Nanobody variants against a bacterial DUF3168 domain-containing protein

Target sequence: MSAILDIANAVVALINGGAYVQPVAAKRLYQPVIELPEAEALTVSVVPKAQAVNPGTRTDDFIEVAVDVAVQKKVTFDASDQAALDELMALVEQIIDRLRHKHLEIGTATPKRALFVSIANEPVFAPDHLEQLRQFTSVITVRYQVRR

Starting nanobody (both chains are numbered sequentially): QVQLQESGGGLVQAGGSLRLSCAASGRVLDINAMGWYRQAPGKEREFVATIILSFLLYYADSVKGRFTISRDNAKNTVYLQMNSLKPEDTAVYYCAATDRRVKGDRVPPEGMNYWGQGTQVTVSS

Structure prediction before any mutation:
């Protein structure tokens, strides 16, 4: 049982349990999707980013885990339709609010708590993806710590 | 503190391929971007490719379509697949990383605060 995969699955479940300005069905992926297919609907993906095992005491280790949450949508906006972009920005903020300061319950046989450490959304979205891919892309990085 | 170790450089004939690897260790959770830079003799170090937050890929125009940057998150390793190599690609290639805030654009060498030792790539005609 991998802590980072359990955390990623718990992040998916936490996101999918929320209510948003539009429907969200987050999924876990092993590899990020950079460019969505044409006509792709809103895609919210949770991708394992990084893991570090830190020595704690002589008998304890802590695992720090980073997970990326990508909010992506192909866009066909004309210049007057900023409301759709505003809605995507609001959705990103709602997902951040859903995740922040929430610990995760992970594991099935012996549940553990993954403690929330931090969350970041910088940059807030990728202007180059709007211009070059006709795609909104925003990435949230959330960090957790779990005792091993 | 982040340490970077490049590998995969060497001598190859024009039209050939090489794959560079850069393994990161240390405080890897703080890394916001990793990338590849190169320096030919007598020239300034120049941007080749970066990957930001695992999702945002940027390439220099001179390598677009020929080079591919990728990341294996489980190994904290970034790769540069270099295809259709030309003699002008001859340079020392450096892996770099930053824990600083980035804006979702190509990152100039000044924006990187951790550097590897470099690996030589030589493309013969």
């Amino acid at each position: 049982m991998s802590a980072i995969l359990d955390i990623a699955n718990a992040v998916v479940a936490l996101i999918n349990g929320g209510a948003y300005v539009q429907p969200v069905a987050a999924k876990r992926l092993y590899q990020p999707v950079i460019e969505l297919p044409e006509a792709e609907a809103l895609t919210v993906s949770v991708v394992p980013k990084a893991q570090a095992v830190n020595p704690g005491t002589r008998t304890d280790d802590f695992i720090e885990v980073a997970v990326d949450v990508a909010v992506q949508k192909k866009v066909t906006f004309d210049a007057s339709d900023q409301a759709a972009l505003d809605e995507l920005m609001a959705l990103v903020e709602q997902i951040i609010d859903r995740l922040r300061h929430k610990h995760l319950e992970i594991g099935t046989a012996t549940p553990k708590r993954a403690l929330f450490v931090s969350i970041a959304n910088e940059p807030v979205f990728a202007p180059d993806h709007l211009e070059q891919l006709r795609q909104f892309t925003s990435v949230i990085t959330v960090r957790y710590q779990v005792r091993r | 503190q982040v340490q970077l170790q490049e590998s995969g450089g060497g001598l190859v004939q024009a039209g050939g391929s090489l794959r560079l690897s850069c393994a990161a260790s240390g405080r890897v959770l703080d890394i916001n971007a990793m990338g590849w830079y190169r320096q030919a003799p007598g020239k300034e170090r120049e941007f080749v490719a970066t990957i930001i937050l695992s999702f945002l890929l940027y390439y220099a125009d001179s390598v677009k379509g020929r080079f591919t940057i990728s990341r294996d998150n489980a190994k904290n390793t970034v790769y540069l697949q270099m295809n259709s190599l030309k003699p002008e690609d001859t340079a020392v290639y450096y892996c770099a990383a930053t824990d600083r805030r980035v804006k979702g654009d190509r990152v100039p060498p000044e924006g990187m605060n951790y550097w590897g030792q470099g690996t030589q790539v030589t493309v013969s005609s």

All structures and binding effects here come from computation rather than measurement.

1. What do the binder edits L29->P, F55->W and L56->K do together? The design is predicted to bind worse than the start, which is kept. Originally, L29 in CDR1 lies against target A50, A52 and E64 to A66. In CDR2, F55 covers target P32, V47, D68, A70 and V139, and L56 meets target P123, A126 and H129. The variant cannot be placed reliably on the target. Proline may distort the loop and lysine may disturb nonpolar packing, but the effects cannot be separated.

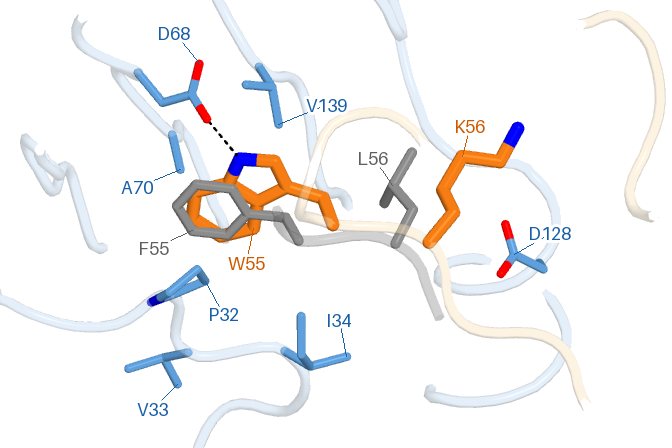
Binder edits F55->W and L56->K near target P32, D68, D128 and V139, with old side chains gray, new ones orange and target residues blue. These views use one predicted model apiece and draw its polar contacts as dashes; some don't hold up in repeat predictions, and the text doesn't count them.

2. How does L29->V fare alone? The modelled interaction gets stronger, and the edit is carried forward. Valine keeps target A50, E64 and V65, trades A52 and A66 for Q51, and makes a backbone hydrogen bond to target R143. Binder R27 gains a salt bridge to target E64 and binder I31 a backbone hydrogen bond to target K49, though binder L56 loses target H129. The shorter side chain may let CDR1 settle into these polar contacts.

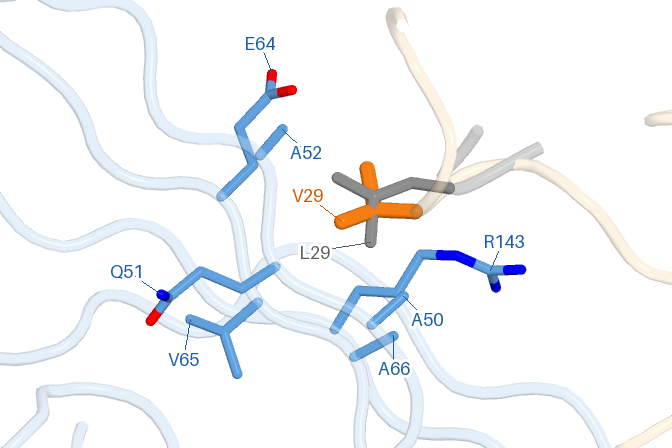
Binder edit L29->V beside target A50 to A52, E64 to A66 and R143.

3. What happens with L53->F? It is predicted to impair binding relative to the best design so far, so leucine stays. Binder L53 rests against target V139, a pairing of two nonpolar side chains. The larger ring may be hard to accommodate in this version of CDR2, but there is no dependable model of the complex to show it.

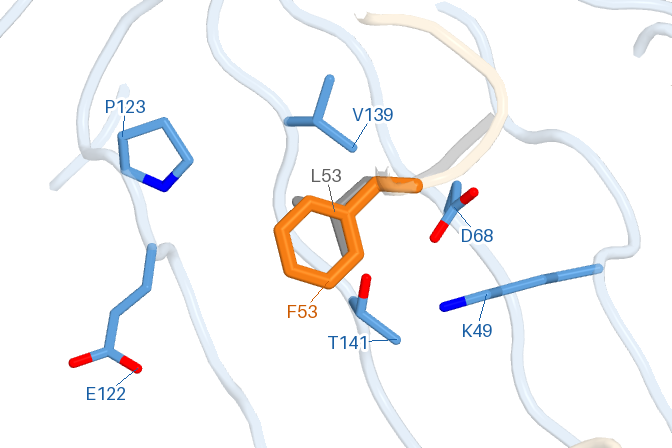
Binder edit L53->F near target E122, P123 and V139.

4. What comes of combining V29->F, K103->H and D105->G? This variant is predicted to bind far more weakly and is set aside. The edits put a large ring where binder V29 fits against the target's strands, replace the lysine that forms a salt bridge with target E122, and remove a negative charge near target D128. The new contacts are uncertain. Crowding at position 29 or loss of the salt bridge could outweigh any relief of repulsion.

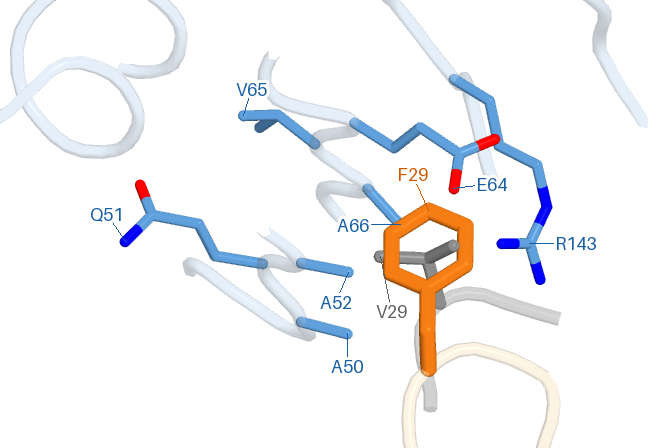
Binder edit V29->F with target A50, Q51, E64, V65 and R143.

5. How does the binder respond to V28->S, V29->K and L53->H? The modelled interaction gets much weaker, and none of the edits is kept. Binder V28 only grazes target A50 and Q51, whereas V29 sits against them and L53 against target V139. Making all three polar may remove useful hydrophobic packing, although no reliable structure emerges and no single edit can be blamed.

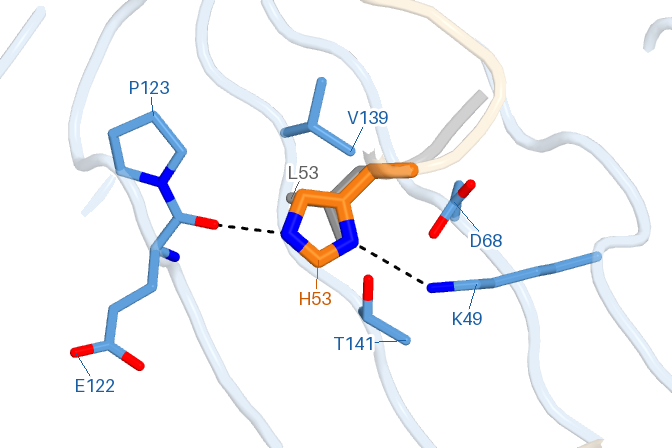
Binder edit L53->H near target E122, P123 and V139.

6. What is the effect of R27->T? The nanobody is predicted to bind worse, so arginine stays. Binder R27 forms a salt bridge with target E64, which a short, neutral threonine cannot reproduce. Losing that charge pair is a plausible cause, though the variant's position on the target is unresolved.

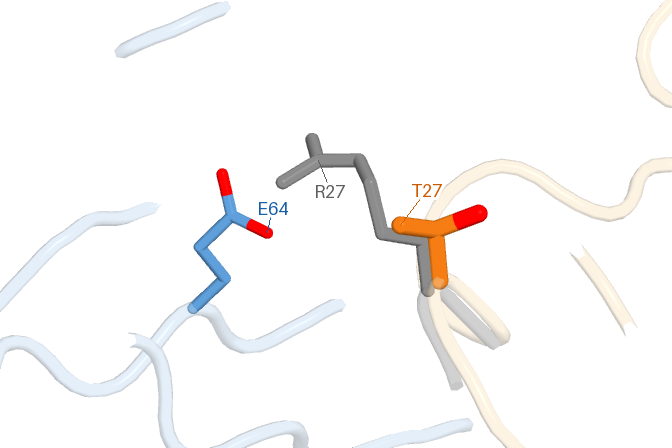
Binder edit R27->T and target E64.

7. What does N32->E do? This edit is predicted to impair binding and is dropped. In the best design so far, binder N32 hydrogen-bonds to target R143. Glutamate could in principle pair with that arginine, but no trustworthy complex is obtained. Its extra length or the cost of partly burying a charge may suit the site poorly.

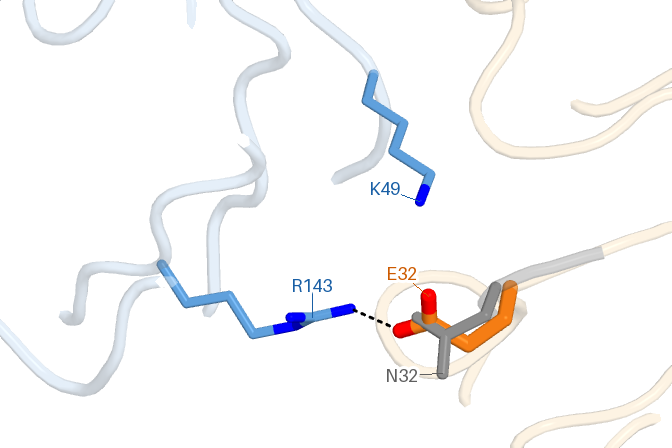
Binder edit N32->E near target K49 and R143.

8. How does F55->W fare on its own? It is predicted to improve binding and joins V29 in the best design so far. Tryptophan retains the contacts with target P32, V47, D68, A70 and V139 and reaches I34 as well. It also hydrogen-bonds to the backbone of target V33, while its own backbone bonds to target H129. A broader ring with an NH donor seems to suit this mostly nonpolar patch with polar edges. The result of trial 1 therefore probably owes more to its other edits.

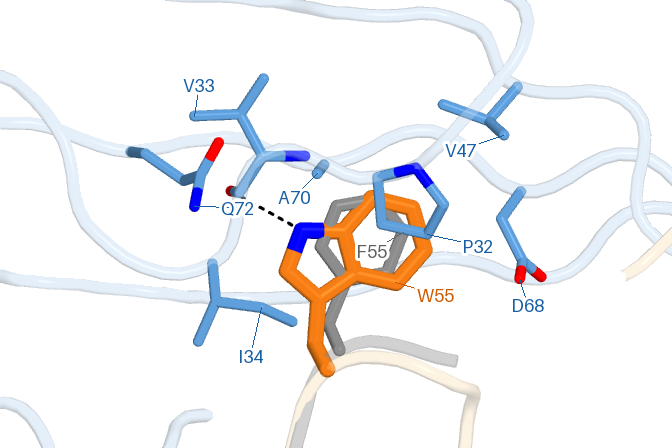
Binder edit F55->W among target P32, V33, I34, V47, D68 and A70.

9. What follows from I31->L? Predicted binding is about the same, and isoleucine is retained. Binder I31 bonds to target K49 through its backbone, while leucine makes no lasting contact. Elsewhere, binder V29 gains target A52, binder L53 gains target E122, binder W55 exchanges target V33 and I34 for a hydrogen bond to D68, and binder N73 loses its packing against target K49. These gains and losses may roughly cancel.

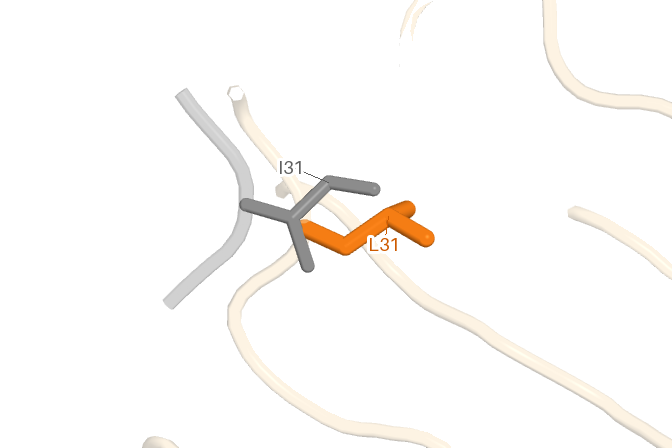
Binder edit I31->L, with no target residue close enough to be drawn.

10. What happens with G104->F in CDR3? The design is predicted to bind more weakly, so glycine stays. Binder G104 only brushes target P123, whereas phenylalanine lies against P123, F125 and P127, and binder V29 also picks up target A66. These added contacts do not explain the result. One possibility is that the loop needs glycine's backbone freedom.

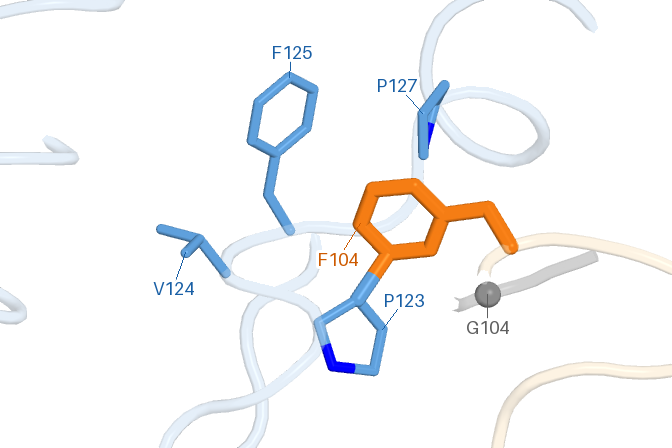
Binder edit G104->F beside target P123, V124, F125 and P127.

11. How do W55->F, R101->F and V102->L act together? They are predicted to impair binding and are not carried forward. Binder position 55 keeps most of its packing but loses its hydrogen bonds to target V33 and H129. F101 touches target A120 and E122 without arginine's salt bridge to E122, and position 102 remains marginal. The lost polar contacts may outweigh new hydrogen bonds from binder N32 to target K49 and R143, but each edit's share is unknown.

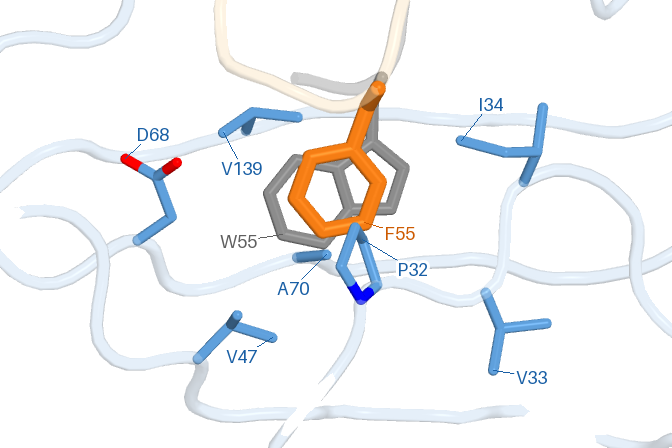
Binder edit W55->F among target P32, V33, I34, V47, D68, A70 and V139.

12. What does L56->K do by itself? The variant is predicted to bind far worse, and leucine is kept. Binder L56 sits against the nonpolar target residues P123 and A126. The lysine variant has no reliable placement, but burying a charge there would probably be costly, even with target D128 nearby. This edit may also have contributed to the outcome of trial 1.

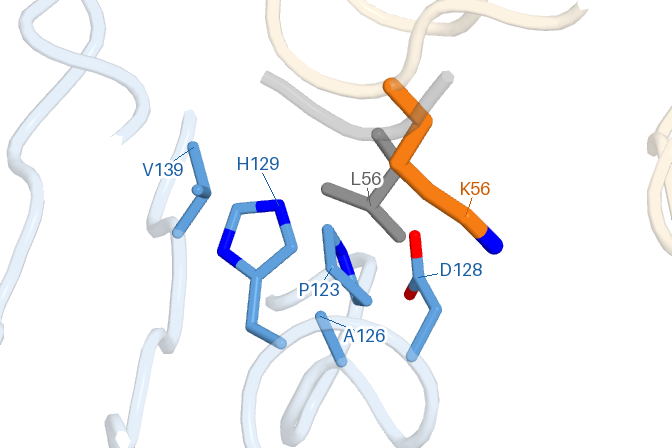
Binder edit L56->K near target P123, A126, D128 and H129.

13. What does L53->F do with W55 in place? The nanobody is predicted to bind more tightly, so the best design so far now carries V29, F53 and W55. Where leucine met target V139, the ring lies against E122 and P123. Binder W55 gains a hydrogen bond to target D68 while losing V33 and I34, binder D72 gains one to target Q31, and binder I31 loses its bond to target K49. Only position 55 differs from trial 3, so the effect of F53 depends on its surroundings, perhaps through how CDR2 is seated.

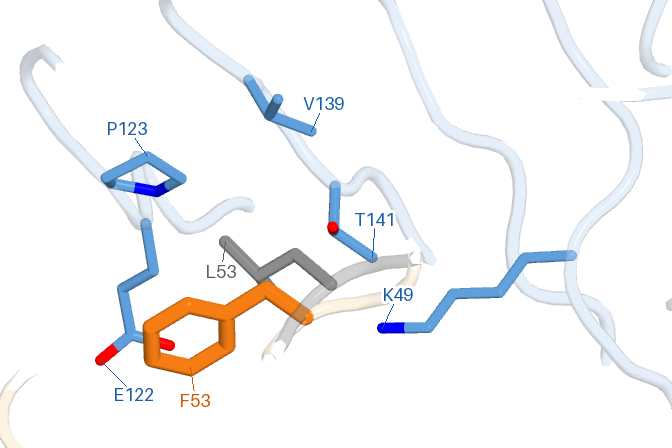
Binder edit L53->F with target K49, E122, P123, V139 and T141.

14. What results from V29->L, W55->F and G111->A? The modelled interaction is essentially unchanged, and the edits are not adopted. Leucine extends the packing at target A50 to A52 onto E64 to A66, but lacks valine's backbone bond to target R143. Binder S54 takes over hydrogen bonding to target D68 from W55, and binder R27 loses its salt bridge to target E64. Position 111 makes no steady contact either way. Wider packing may offset the polar losses.

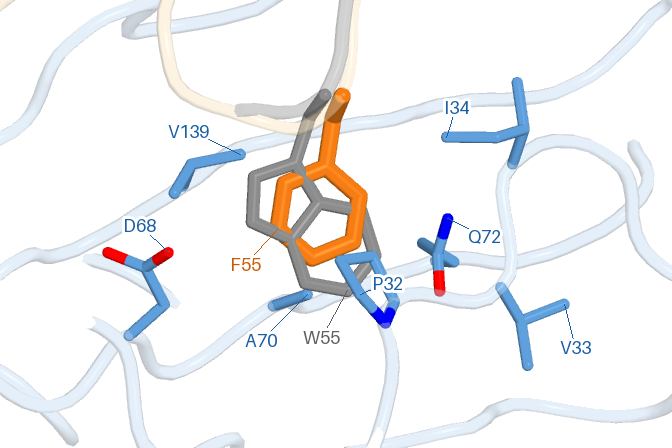
Binder edit W55->F near target P32, V33, D68, A70 and V139.

15. How do R27->K, V28->Q and I31->E fare? The modelled interaction gets far weaker, and all three are discarded. Although still positive, binder K27 keeps neither arginine's salt bridge to target E64 nor its hydrogen bond to target N54. Q28 only skims the target, and E31 forms no stable pair with target K49. Binder V29 also loses target A50 and Q51, suggesting a displaced CDR1 that a regained backbone bond from binder W55 to target H129 cannot make up for.

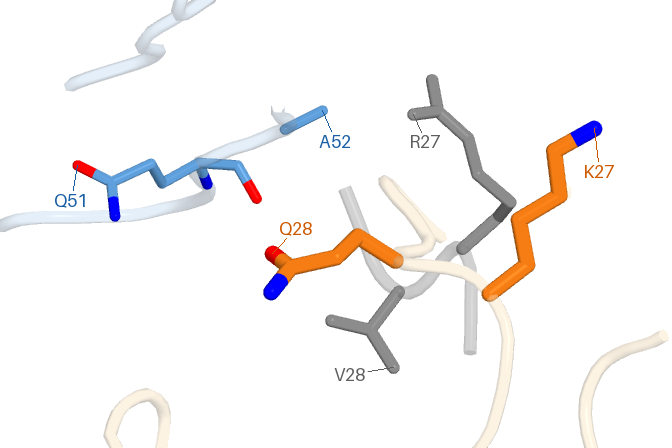
Binder edits R27->K and V28->Q near target Q51 and A52, with the old binder laid onto the new pose.

16. What do V29->L, I52->V and W55->F do together? They are predicted to improve binding, and all are kept. Binder L29 adds target E64 to A66 to valine's contacts and preserves the backbone bond to target R143. F55 covers target P32, D68, A70 and V139, binder S54 replaces W55 in hydrogen bonding to D68, and binder R27 loses its salt bridge. This variant differs from that of trial 14 only in having V52 and G111. Neither has a steady target contact, so any benefit is probably indirect, perhaps through loop positioning.

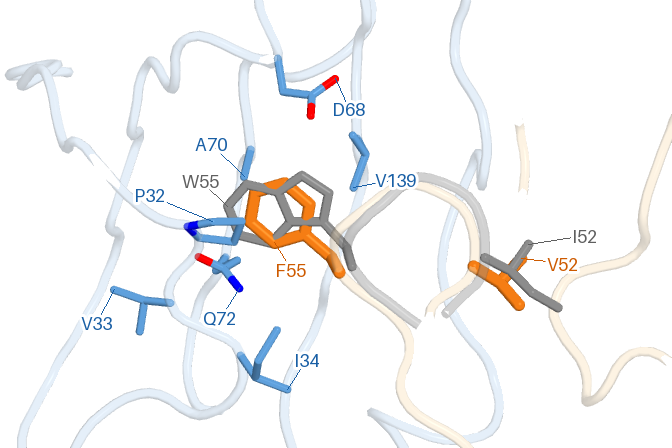
Binder edits W55->F and I52->V, with target P32, D68, A70 and V139.

The design from trial 16 is the best overall: QVQLQESGGGLVQAGGSLRLSCAASGRVLDINAMGWYRQAPGKEREFVATIVFSFLLYYADSVKGRFTISRDNAKNTVYLQMNSLKPEDTAVYYCAATDRRVKGDRVPPEGMNYWGQGTQVTVSS

It is predicted to bind far better than the start, with a confidently modelled interface. Since positions 29 and 55 have returned to their starting residues, it differs only by I52->V and L53->F.

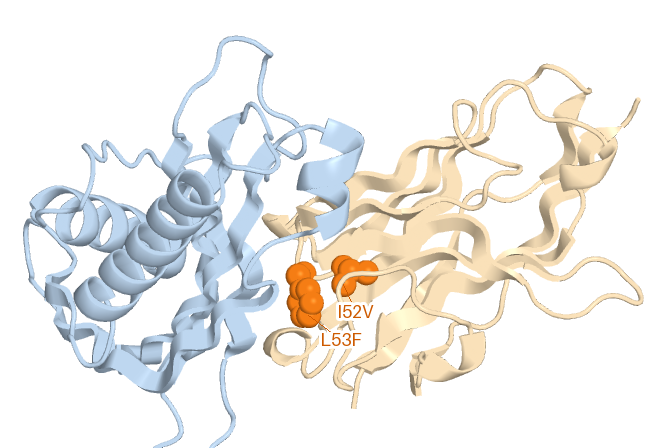
The whole final complex, with the target pale blue, the binder pale orange and the side chains from I52->V and L53->F as orange spheres.

The predictions favor a binder with a medium-sized aliphatic residue, leucine or valine, at position 29, lying across the target strands at A50 to A52 and E64 to A66 with its backbone bonded to target R143. In CDR2 they favor phenylalanine or tryptophan at 55 over target P32, A70 and V139, and leucine at 56 against target P123. Phenylalanine at 53, against target E122 and P123, is favored in some settings, including alongside W55 or with L29 and V52, so these positions are best judged together.

In the final model, binder L57 also meets target I34, and polar contacts surround the packing: binder D30 with target R143, binder S54 with target D68, and framework R71 and N73 with the target backbone at K49 and P48. No trial varies these binder residues.

The predictions argue against lysine at binder position 56, threonine at 27, glutamate at 32 and phenylalanine at 104. Less directly, because the edits come in groups, they discourage proline, lysine or phenylalanine at 29 and removal of the CDR3 positive charges facing target E122. Neither extra contact nor a nearby opposite charge is enough by itself to improve predicted binding.